# Designing a minibinder along a strand of FadM

The surface covered by this binder consists of a β-strand, with backbone groups available for pairing, and a short helix beside it. It belongs to FadM, a long-chain acyl-CoA thioesterase from Bacteroidota. All structures and binding outcomes here are computed predictions, not measurements.

Target sequence: MKPEKVQRTPIQIRFNDIDMLQHVNNAMYVHYCDLARGDYFRHQTGYYPYFVNDVKLLIVVHTEFDFLVPSLMTDSIFVETRLEKVGERSLHFLHEIVDDKGNLRVRSRCVMSTFDKSTGKSFPLSDVWKF

Starting 74-residue binder: MKLIDYYFDFKMIYDILFGDPYERFIVSYKRGNSVKLKFKMKRKGNKVEIEIDKLGKKFISSYEELLEFLEKNS

Computed backbone of the complex, before any changes:
Amino acid sequence: MKPEKVQRTPIQIRFNDIDMLQHVNNAMYVHYCDLARGDYFRHQTGYYPYFVNDVKLLIVVHTEFDFLVPSLMTDSIFVETRLEKVGERSLHFLHEIVDDKGNLRVRSRCVMSTFDKSTGKSFPLSDVWKF
Amino acid sequence: MKLIDYYFDFKMIYDILFGDPYERFIVSYKRGNSVKLKFKMKRKGNKVEIEIDKLGKKFISSYEELLEFLEKNS
């Protein structure tokens, strides 16, 4: 079953985010999507992001990006985050970075896995997360 | 594009992997309808495993090793 919620996270582009070509450094989009996943957890799920307790965590295990249109410091951009799939041990996010007119600039998919620090292994998401 | 042109992207991901030891990245960079660069980076103990397309796997434990790998294969 696919959650239908979308979280929209405004991004403040800063001078330090800009490379010598006057575009947002592609690697900065990793950080923007990290912020947006935290925002999604806070507003769409009611769970605290990135860990359930000191031992059982959610960690990023896969990230991919399509860089379609570069962003300038003066642009207004937003990350739109959707939870595309809830696996037995994983969460699958889609991030679409759009301008203020809704035009797509970057698409990213992220997989988070459960992780138990004490065993070094994953665990069933149902142990800690109820939708 | 040459691999060395992406050095700062690789370095940032390398740093992310050691900044939070529980994060593991597999990153695929694409541009438009063509794939420019696909790579995987994963933390393996105190080293990073990097795999770029058909170049095989390499274990990297320093910025110097990362730079050498990228230059050699550019």
């Amino acid at each position: 079953m696919k959650p239908e919620k979308v979280q929209r996270t405004p991004i403040q582009i800063r001078f330090n985010d800009i490379d010598m070509l006057q575009h947002v450094n592609n690697a900065m989009y990793v950080h923007y999507c990290d912020l947006a996943r935290g925002d999604y957890f806070r507003h769409q799920t009611g769970y605290y992001p990135y860990f359930v307790n000191d031992v059982k965590l959610l960690i990023v295990v896969h990230t991919e990006f399509d860089f379609l249109v570069p962003s300038l410091m003066t642009d207004s951009i937003f990350v739109e985050t959707r939870l595309e799939k809830v696996g037995e041990r994983s969460l699958h996010f889609l991030h679409e970075i759009v301008d203020d007119k809704g035009n797509l600039r970057v698409r990213s998919r992220c997989v988070m896995s459960t992780f138990d620090k004490s065993t070094g292994k994953s665990f069933p998401l149902s142990d800690v997360w109820k939708f | 594009m040459k691999l060395i042109d992406y050095y700062f992207d690789f370095k940032m991901i390398y740093d992310i992997l050691f900044g939070d030891p529980y994060e593991r990245f597999i990153v695929s960079y694409k541009r438009g309808n063509s794939v420019k660069l696909k790579f995987k980076m994963k933390r393996k103990g105190n080293k990073v495993e990097i795999e770029i397309d058909k170049l095989g796997k390499k274990f990297i434990s320093s910025y110097e090793e990362l730079l050498e790998f990228l230059e050699k294969n550019s």

At the outset, the binder's first strand paired with the target's Thr63, Phe65 and Phe67, while its first helix lay against the target's Ala27, Met28, Val30 and His31. Each round edited the parent, meaning the best binder so far, and was compared with it.

## The paired strand and its neighbours

Round 1 made the edit Lys30→Glu in the binder's first strand, where lysine formed backbone hydrogen bonds with the target's Phe65 and Phe67. Predicted binding was reduced, and the variant could not be placed reliably. The target's Asp66 lies between those phenylalanines and may have repelled the new negative charge.

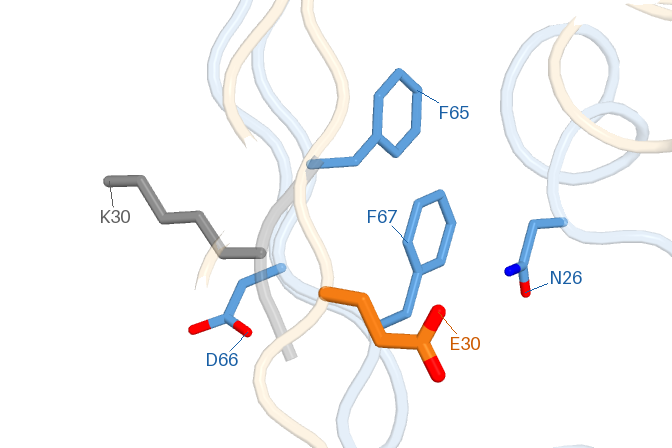
Lys30→Glu near the target's Asn26, Phe65, Asp66 and Phe67, with the old side chain gray, the new one orange and target residues blue. Here and below, any dashes link polar atoms that lie close in one sampled model; only those that persist from model to model count as bonds in the text.

Round 2 combined Tyr22→Leu, Arg24→Tyr and Lys30→Asn. Besides the strand-pairing lysine, this replaced a loop tyrosine resting on the target's Lys117 and a strand arginine that grazed its Val60, Val61, His62 and Phe115. The variant was predicted to bind worse. No dependable arrangement emerged, and no single edit could be blamed.

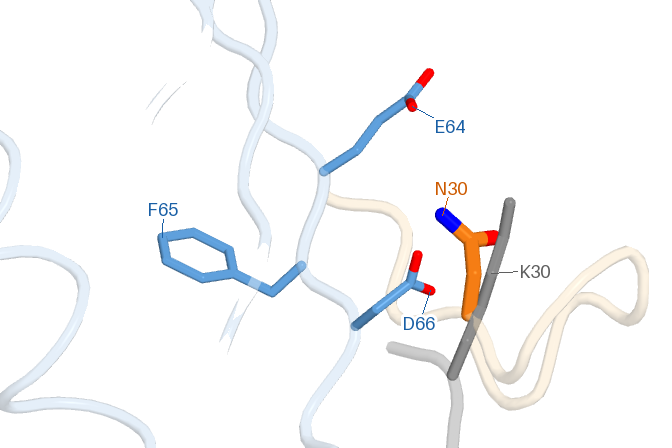
Lys30→Asn beside the target's Glu64, Phe65 and Asp66.

In round 3 came Ile16→Val and Glu23→Ala. The helix isoleucine sat against the target's Val30 and His31, and the loop glutamate brushed its Val60. Predicted binding was reduced, leaving the complex uncertain. Shortening both side chains may have removed useful packing.

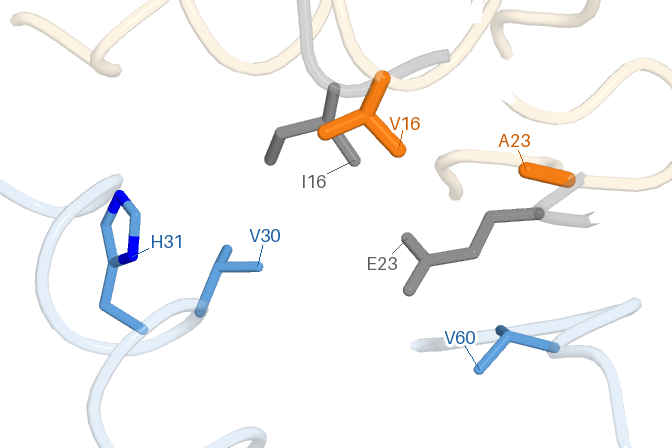
Ile16→Val and Glu23→Ala with the target's Val30, His31 and Val60.

Round 4 paired Tyr22→Asn, at the contact with the target's Lys117, with Ile26→Tyr. This strand isoleucine lay on the target's His62 and shared a backbone hydrogen bond with its Thr63. The design was predicted to bind worse and had no trustworthy placement. Losing either the loop's aromatic ring or a β-branched residue well suited to strands could have been responsible.

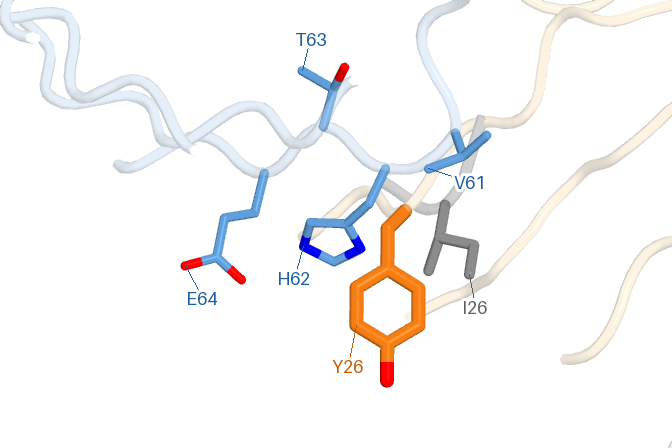
Ile26→Tyr, laid onto the parent's pose, near the target's Val61, His62, Thr63 and Glu64.

Round 5 returned to the lysine paired with the target's Phe65 and Phe67, making Lys30→Arg. Predicted binding was essentially unchanged, so the parent stayed. Arginine kept the backbone bonds, leaned on the target's Asp66 and formed a salt bridge with it. An exposed charge pair may gain little over the same groups surrounded by water.

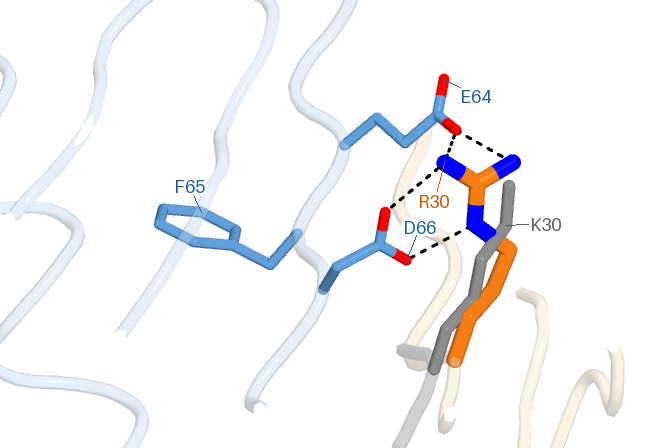
Lys30→Arg alongside the target's Glu64, Phe65 and Asp66.

Round 6 tried Glu51→Asp in the binder's third strand, which had no lasting hold on FadM. This left predicted binding about the same, and the edit was not kept. Aspartate preserved the charge and also stayed clear of the target.

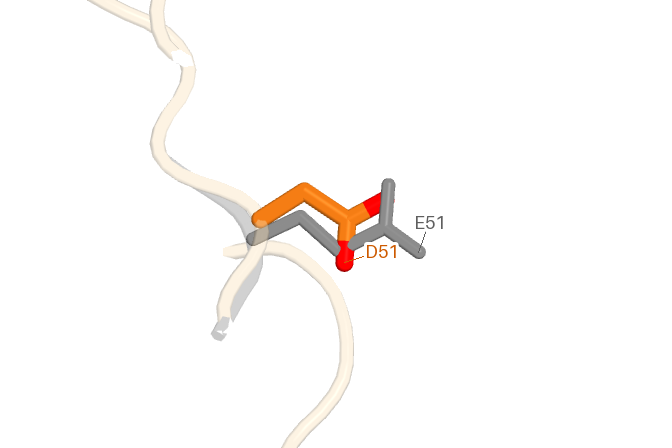
Glu51→Asp, with the old binder laid onto the new pose and no target residue close enough to draw.

## The patch between helix and strand

Round 7 introduced Asp9→Leu and Ile16→Leu in the binder's first helix. The aspartate skimmed the target's Asn25, Asn26 and Ala27, while the isoleucine met its Val30 and His31. Predicted binding was reduced, with no convincing fit. Leucine may have been a poor neighbour for the polar asparagines, although the edits were not separated.

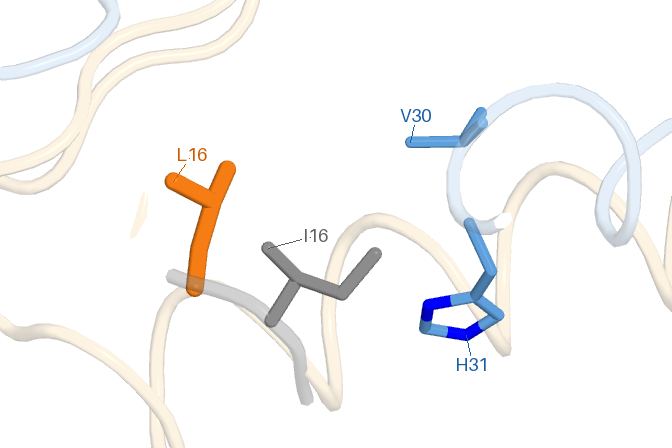
Ile16→Leu, laid onto the parent's pose, by the target's Val30 and His31.

In round 8, Phe25→Trp enlarged a strand residue that rested on the target's Val30 and Thr63. Predicted binding was greatly improved, and this became the parent. Tryptophan kept those contacts and reached the target's Phe65, probably because its broader ring covered more of the hydrophobic patch.

The binder also shifted. Its Asp9 gained a hydrogen bond to the target's Asn26, and its Glu23 reached the target's Val61. The binder's Met12 traded the target's Met28 for Val30, while its Ile16 left the target's His31.

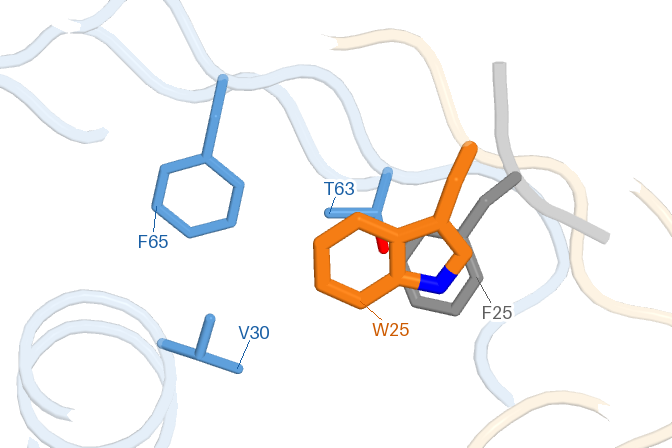
Phe25→Trp with the target's Val30, Thr63 and Phe65, the old binder laid onto the new pose.

## The two ends of the strand pairing

Round 9 made Glu23→Asp, Lys30→Tyr and Leu55→Ile. In the parent, Glu23 lay against the target's Val60 and Val61 and hydrogen-bonded to its Thr63. Lys30 had a salt bridge to the target's Asp66, a backbone bond to Phe67 and contact with Leu68. Leu55, in the fourth strand, had no stable contact.

The variant was predicted to bind much worse and sat differently. Asp23 lost its grip, Tyr30 made only a backbone bond to the target's Phe65, and Ile55 remained out of contact. Aspartate may have been too short and polar for the valines, but it was not tested alone.

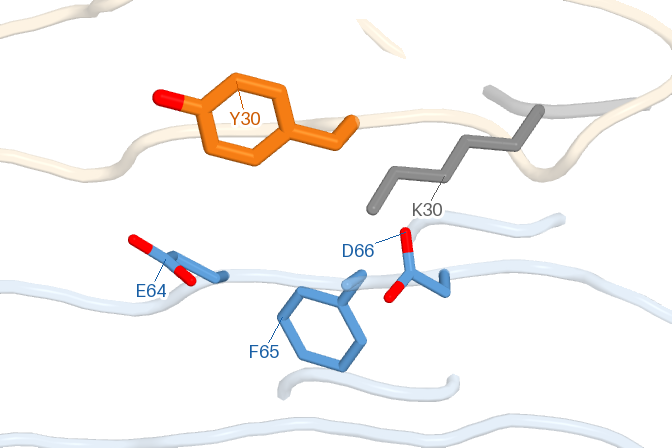
Lys30→Tyr near the target's Glu64, Phe65 and Asp66, the old binder laid onto the new pose.

Round 10 changed the same glutamate and lysine through Glu23→Val and Lys30→Tyr, and added Met12→Phe where the binder's helix touched the target's Ala27 and Val30. Predicted binding improved by a large margin, and all three edits were carried forward.

Phe12 extended the helix contact to the target's His31. Val23 gave up the hydrogen bond but nestled against the target's Val60, Val61 and His62. Tyr30 lay over the target's Asp66 and Leu68, keeping the backbone bond to Phe67. Added nonpolar packing plausibly outweighed the lost polar contacts, which included a hydrogen bond from the binder's Ser28 to the target's Asp66. No edit could take sole credit, and Tyr30 had also appeared in the previous round's setback.

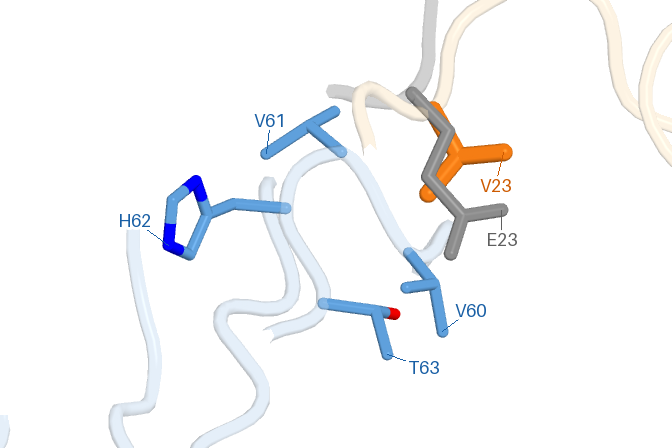
Glu23→Val against the target's Val60, Val61, His62 and Thr63.

Round 11 tested Phe12→Leu and Arg24→Glu. The phenylalanine spanned the target's Ala27, Val30 and His31. The arginine paired with the backbone of the target's Val61 and Thr63, and both leaned on and hydrogen-bonded to its His62. This design was predicted to bind worse. Glu24 preserved the arginine's contacts, whereas Leu12 reached only Ala27 on the target. Lost helix packing may have contributed, as may the charge reversal.

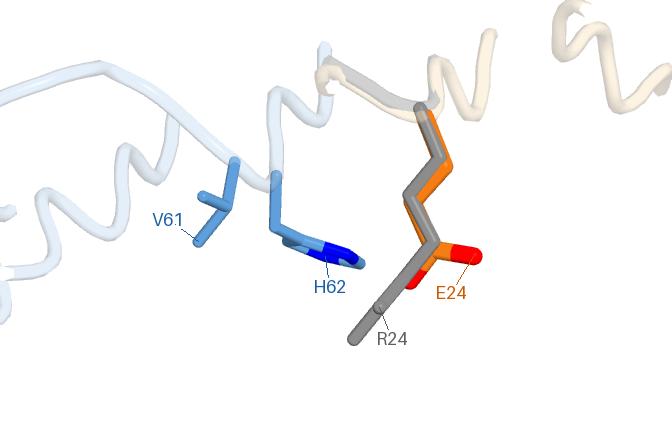
Arg24→Glu next to the target's Val61 and His62.

Round 12 made only Tyr30→Leu, removing the ring that covered the target's Asp66 and Leu68. Predicted binding was sharply reduced, and the binder could no longer be placed with confidence. Hydrophobicity alone was apparently not enough here. Tyrosine, lysine and arginine all offer a longer reach and a polar tip, which may suit this partly charged surface.

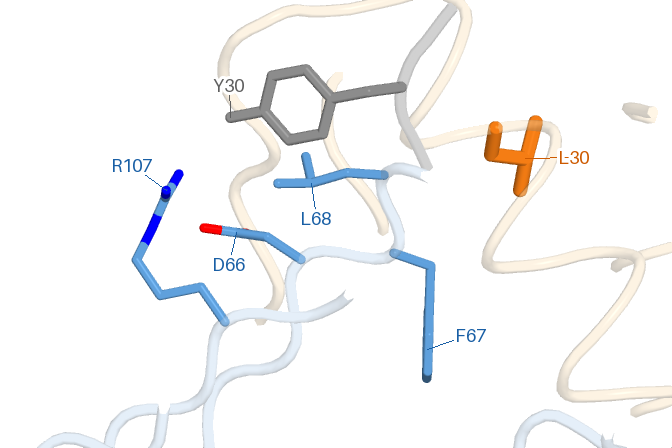
Tyr30→Leu, laid onto the parent's pose, near the target's Asp66, Phe67, Leu68 and Arg107.

## The aromatic contacts

Round 13 combined Phe12→Tyr, at the contact with the target's Ala27, Val30 and His31, and Ser28→Lys, where the binder's backbone paired with the target's Phe65 and Phe67. The result was predicted to bind far worse. Tyr12 retained only the target's His31, and Lys28 exchanged the pairing for a hydrogen bond to its Thr63. The binder's Asp9 also lost the target's Asn26, and its Val23 left Val61 and His62. Either the added hydroxyl or the long lysine may have pushed the strands out of register.

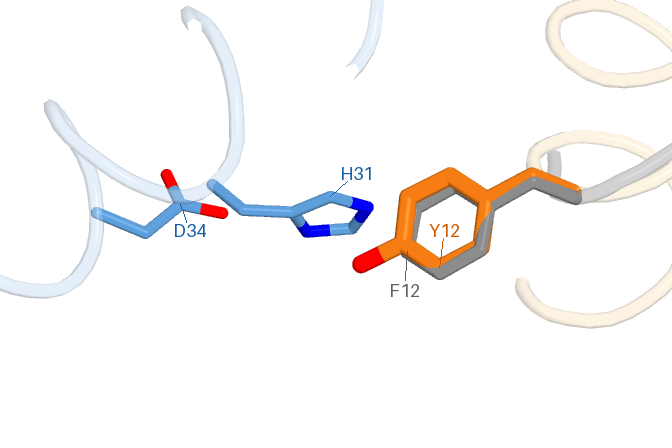
Phe12→Tyr near the target's His31 and Asp34, the old binder laid onto the new pose.

Round 14 made Phe12→Glu, Trp25→Phe and Tyr29→His. These rings had covered, respectively, the target's helix, its Val30, Thr63 and Phe65, and its Phe67. Predicted binding was roughly unchanged, and the parent was retained. Glu12 touched only the target's Ala27, Phe25 lost Phe65, and His29 stayed on Phe67.

New packing by the binder's Asp9 on the target's Asn26, and by its Ile16 on Val30, may have compensated. The contacts did not fully explain this tolerance, but neither Phe12 nor Trp25 was indispensable in this combination.

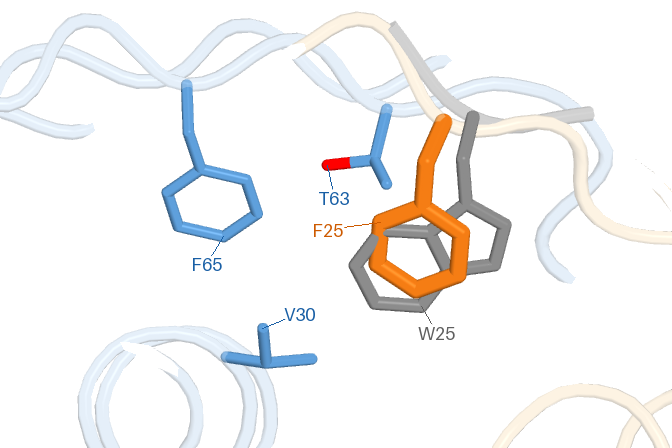
Trp25→Phe by the target's Val30, Thr63 and Phe65.

## The pairing strand and the fold behind it

Round 15 made Val35→Glu and Arg43→Ala in the binder's second strand, where neither residue consistently touched FadM. Predicted binding was greatly reduced, without a reliable complex. Direct contacts offered no explanation, though the edits may have disturbed the sheet supporting the interface.

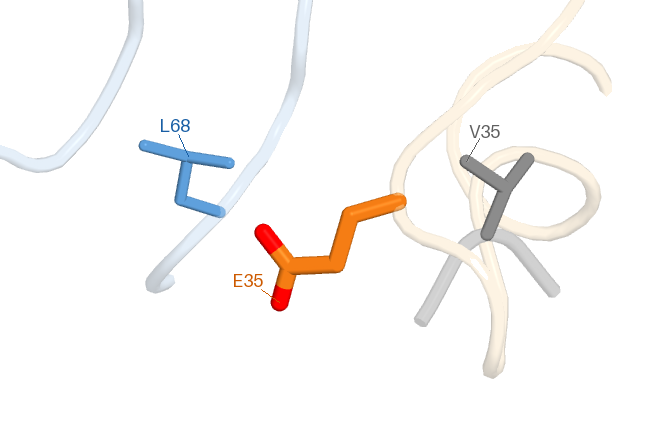
Val35→Glu, laid onto the parent's pose, near the target's Leu68.

Round 16 brought Trp25→Thr and Ile26→Ala. The tryptophan covered the target's Val30, Thr63 and Phe65, while the isoleucine lay across its His62 and Glu64 and paired with the backbone of Thr63 and Phe65. The variant was predicted to bind much worse, and its position was uncertain. Shrinking both neighbours probably stripped packing from both faces of the strand.

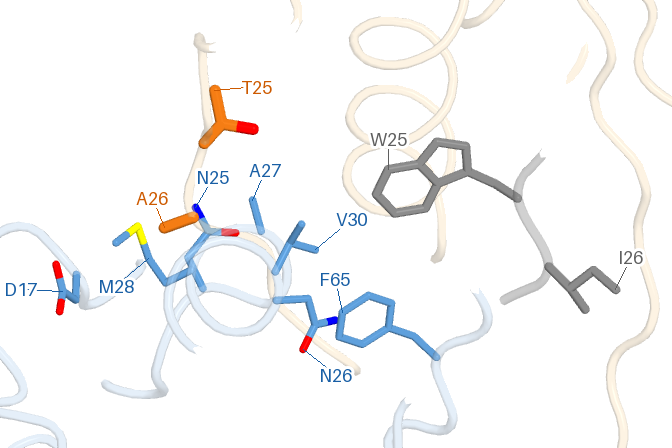
Trp25→Thr and Ile26→Ala, laid onto the parent's pose, with target residues including Asn26, Ala27, Val30 and Phe65.

Round 17 made Leu55→Val in the binder's fourth strand and Tyr63→Pro in its second helix, neither in regular contact with FadM. Predicted binding was improved, and the pair entered the parent. The new residues also stayed off the target, so any benefit was presumably indirect. Valine favors strands and proline can suit the start of a helix, but neither was tested alone.

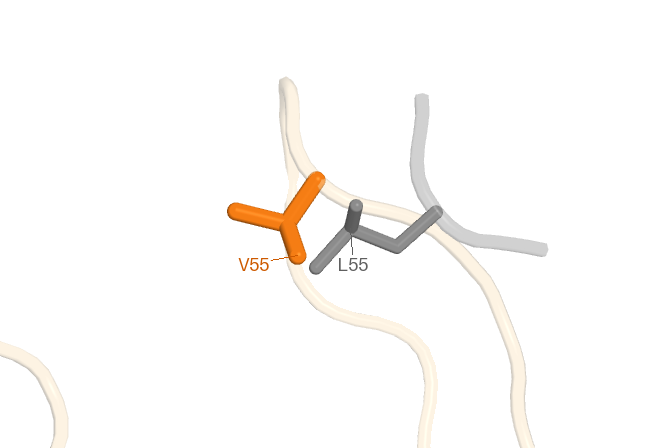
Leu55→Val, with no target residue close enough to draw.

In round 18, Glu71→Lys reversed a charge on the binder's second helix, at a position with no persistent target contact. Predicted binding held about level, and the edit was dropped. Lysine did not engage FadM either.

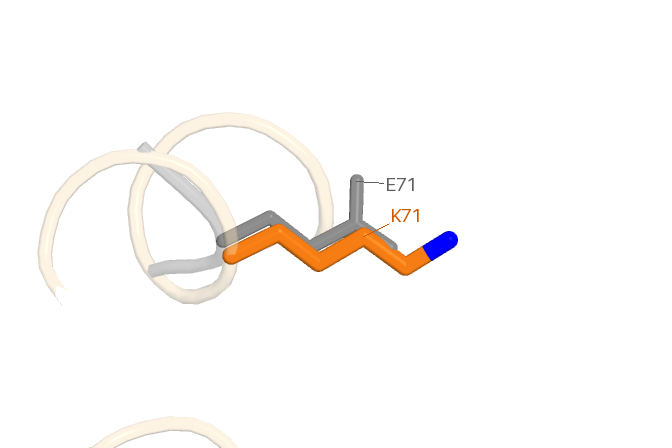
Glu71→Lys, with no target residue near enough to be shown.

## What FadM wants from a binder

The best design came from round 17 and carried Met12→Phe, Glu23→Val, Phe25→Trp, Lys30→Tyr, Leu55→Val and Tyr63→Pro. It had a confidently modelled interface and was predicted to bind far better than the starting design.

Final sequence: MKLIDYYFDFKFIYDILFGDPYVRWIVSYYRGNSVKLKFKMKRKGNKVEIEIDKVGKKFISSPEELLEFLEKNS

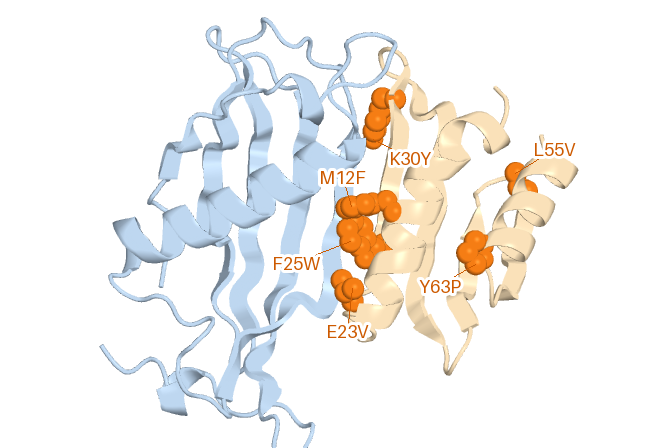
The final complex, with the target pale blue, the binder pale orange and side chains that differ from the start as orange spheres.

The predictions favor a binder strand whose positions 24, 26, 28 and 30 pair with the backbone of the target's Val61, Thr63, Phe65 and Phe67. Along it, they favor a large aromatic at 25, against the target's Val30, Thr63 and Phe65, and tyrosine at 30, over its Asp66 and Leu68. Tryptophan at 25 gave the only gain from a single edit, although phenylalanine was tolerated in a later combination.

With less certainty, they favor a nonpolar valine at binder position 23, a branched isoleucine at 26 and a small serine at 28. Around these, the best design set Tyr22 on the target's Ile59 and Phe115, Val27 and Tyr29 on its Phe67, and Phe12 on its helix, with Asp9 hydrogen-bonded to the target's Asn26.

The predictions argue against glutamate or leucine at binder position 30, shrinking 25 and 26 together, and edits that disturb the strand register. They also call for care with the supporting fold, since edits without any steady target contact moved predicted binding in both directions.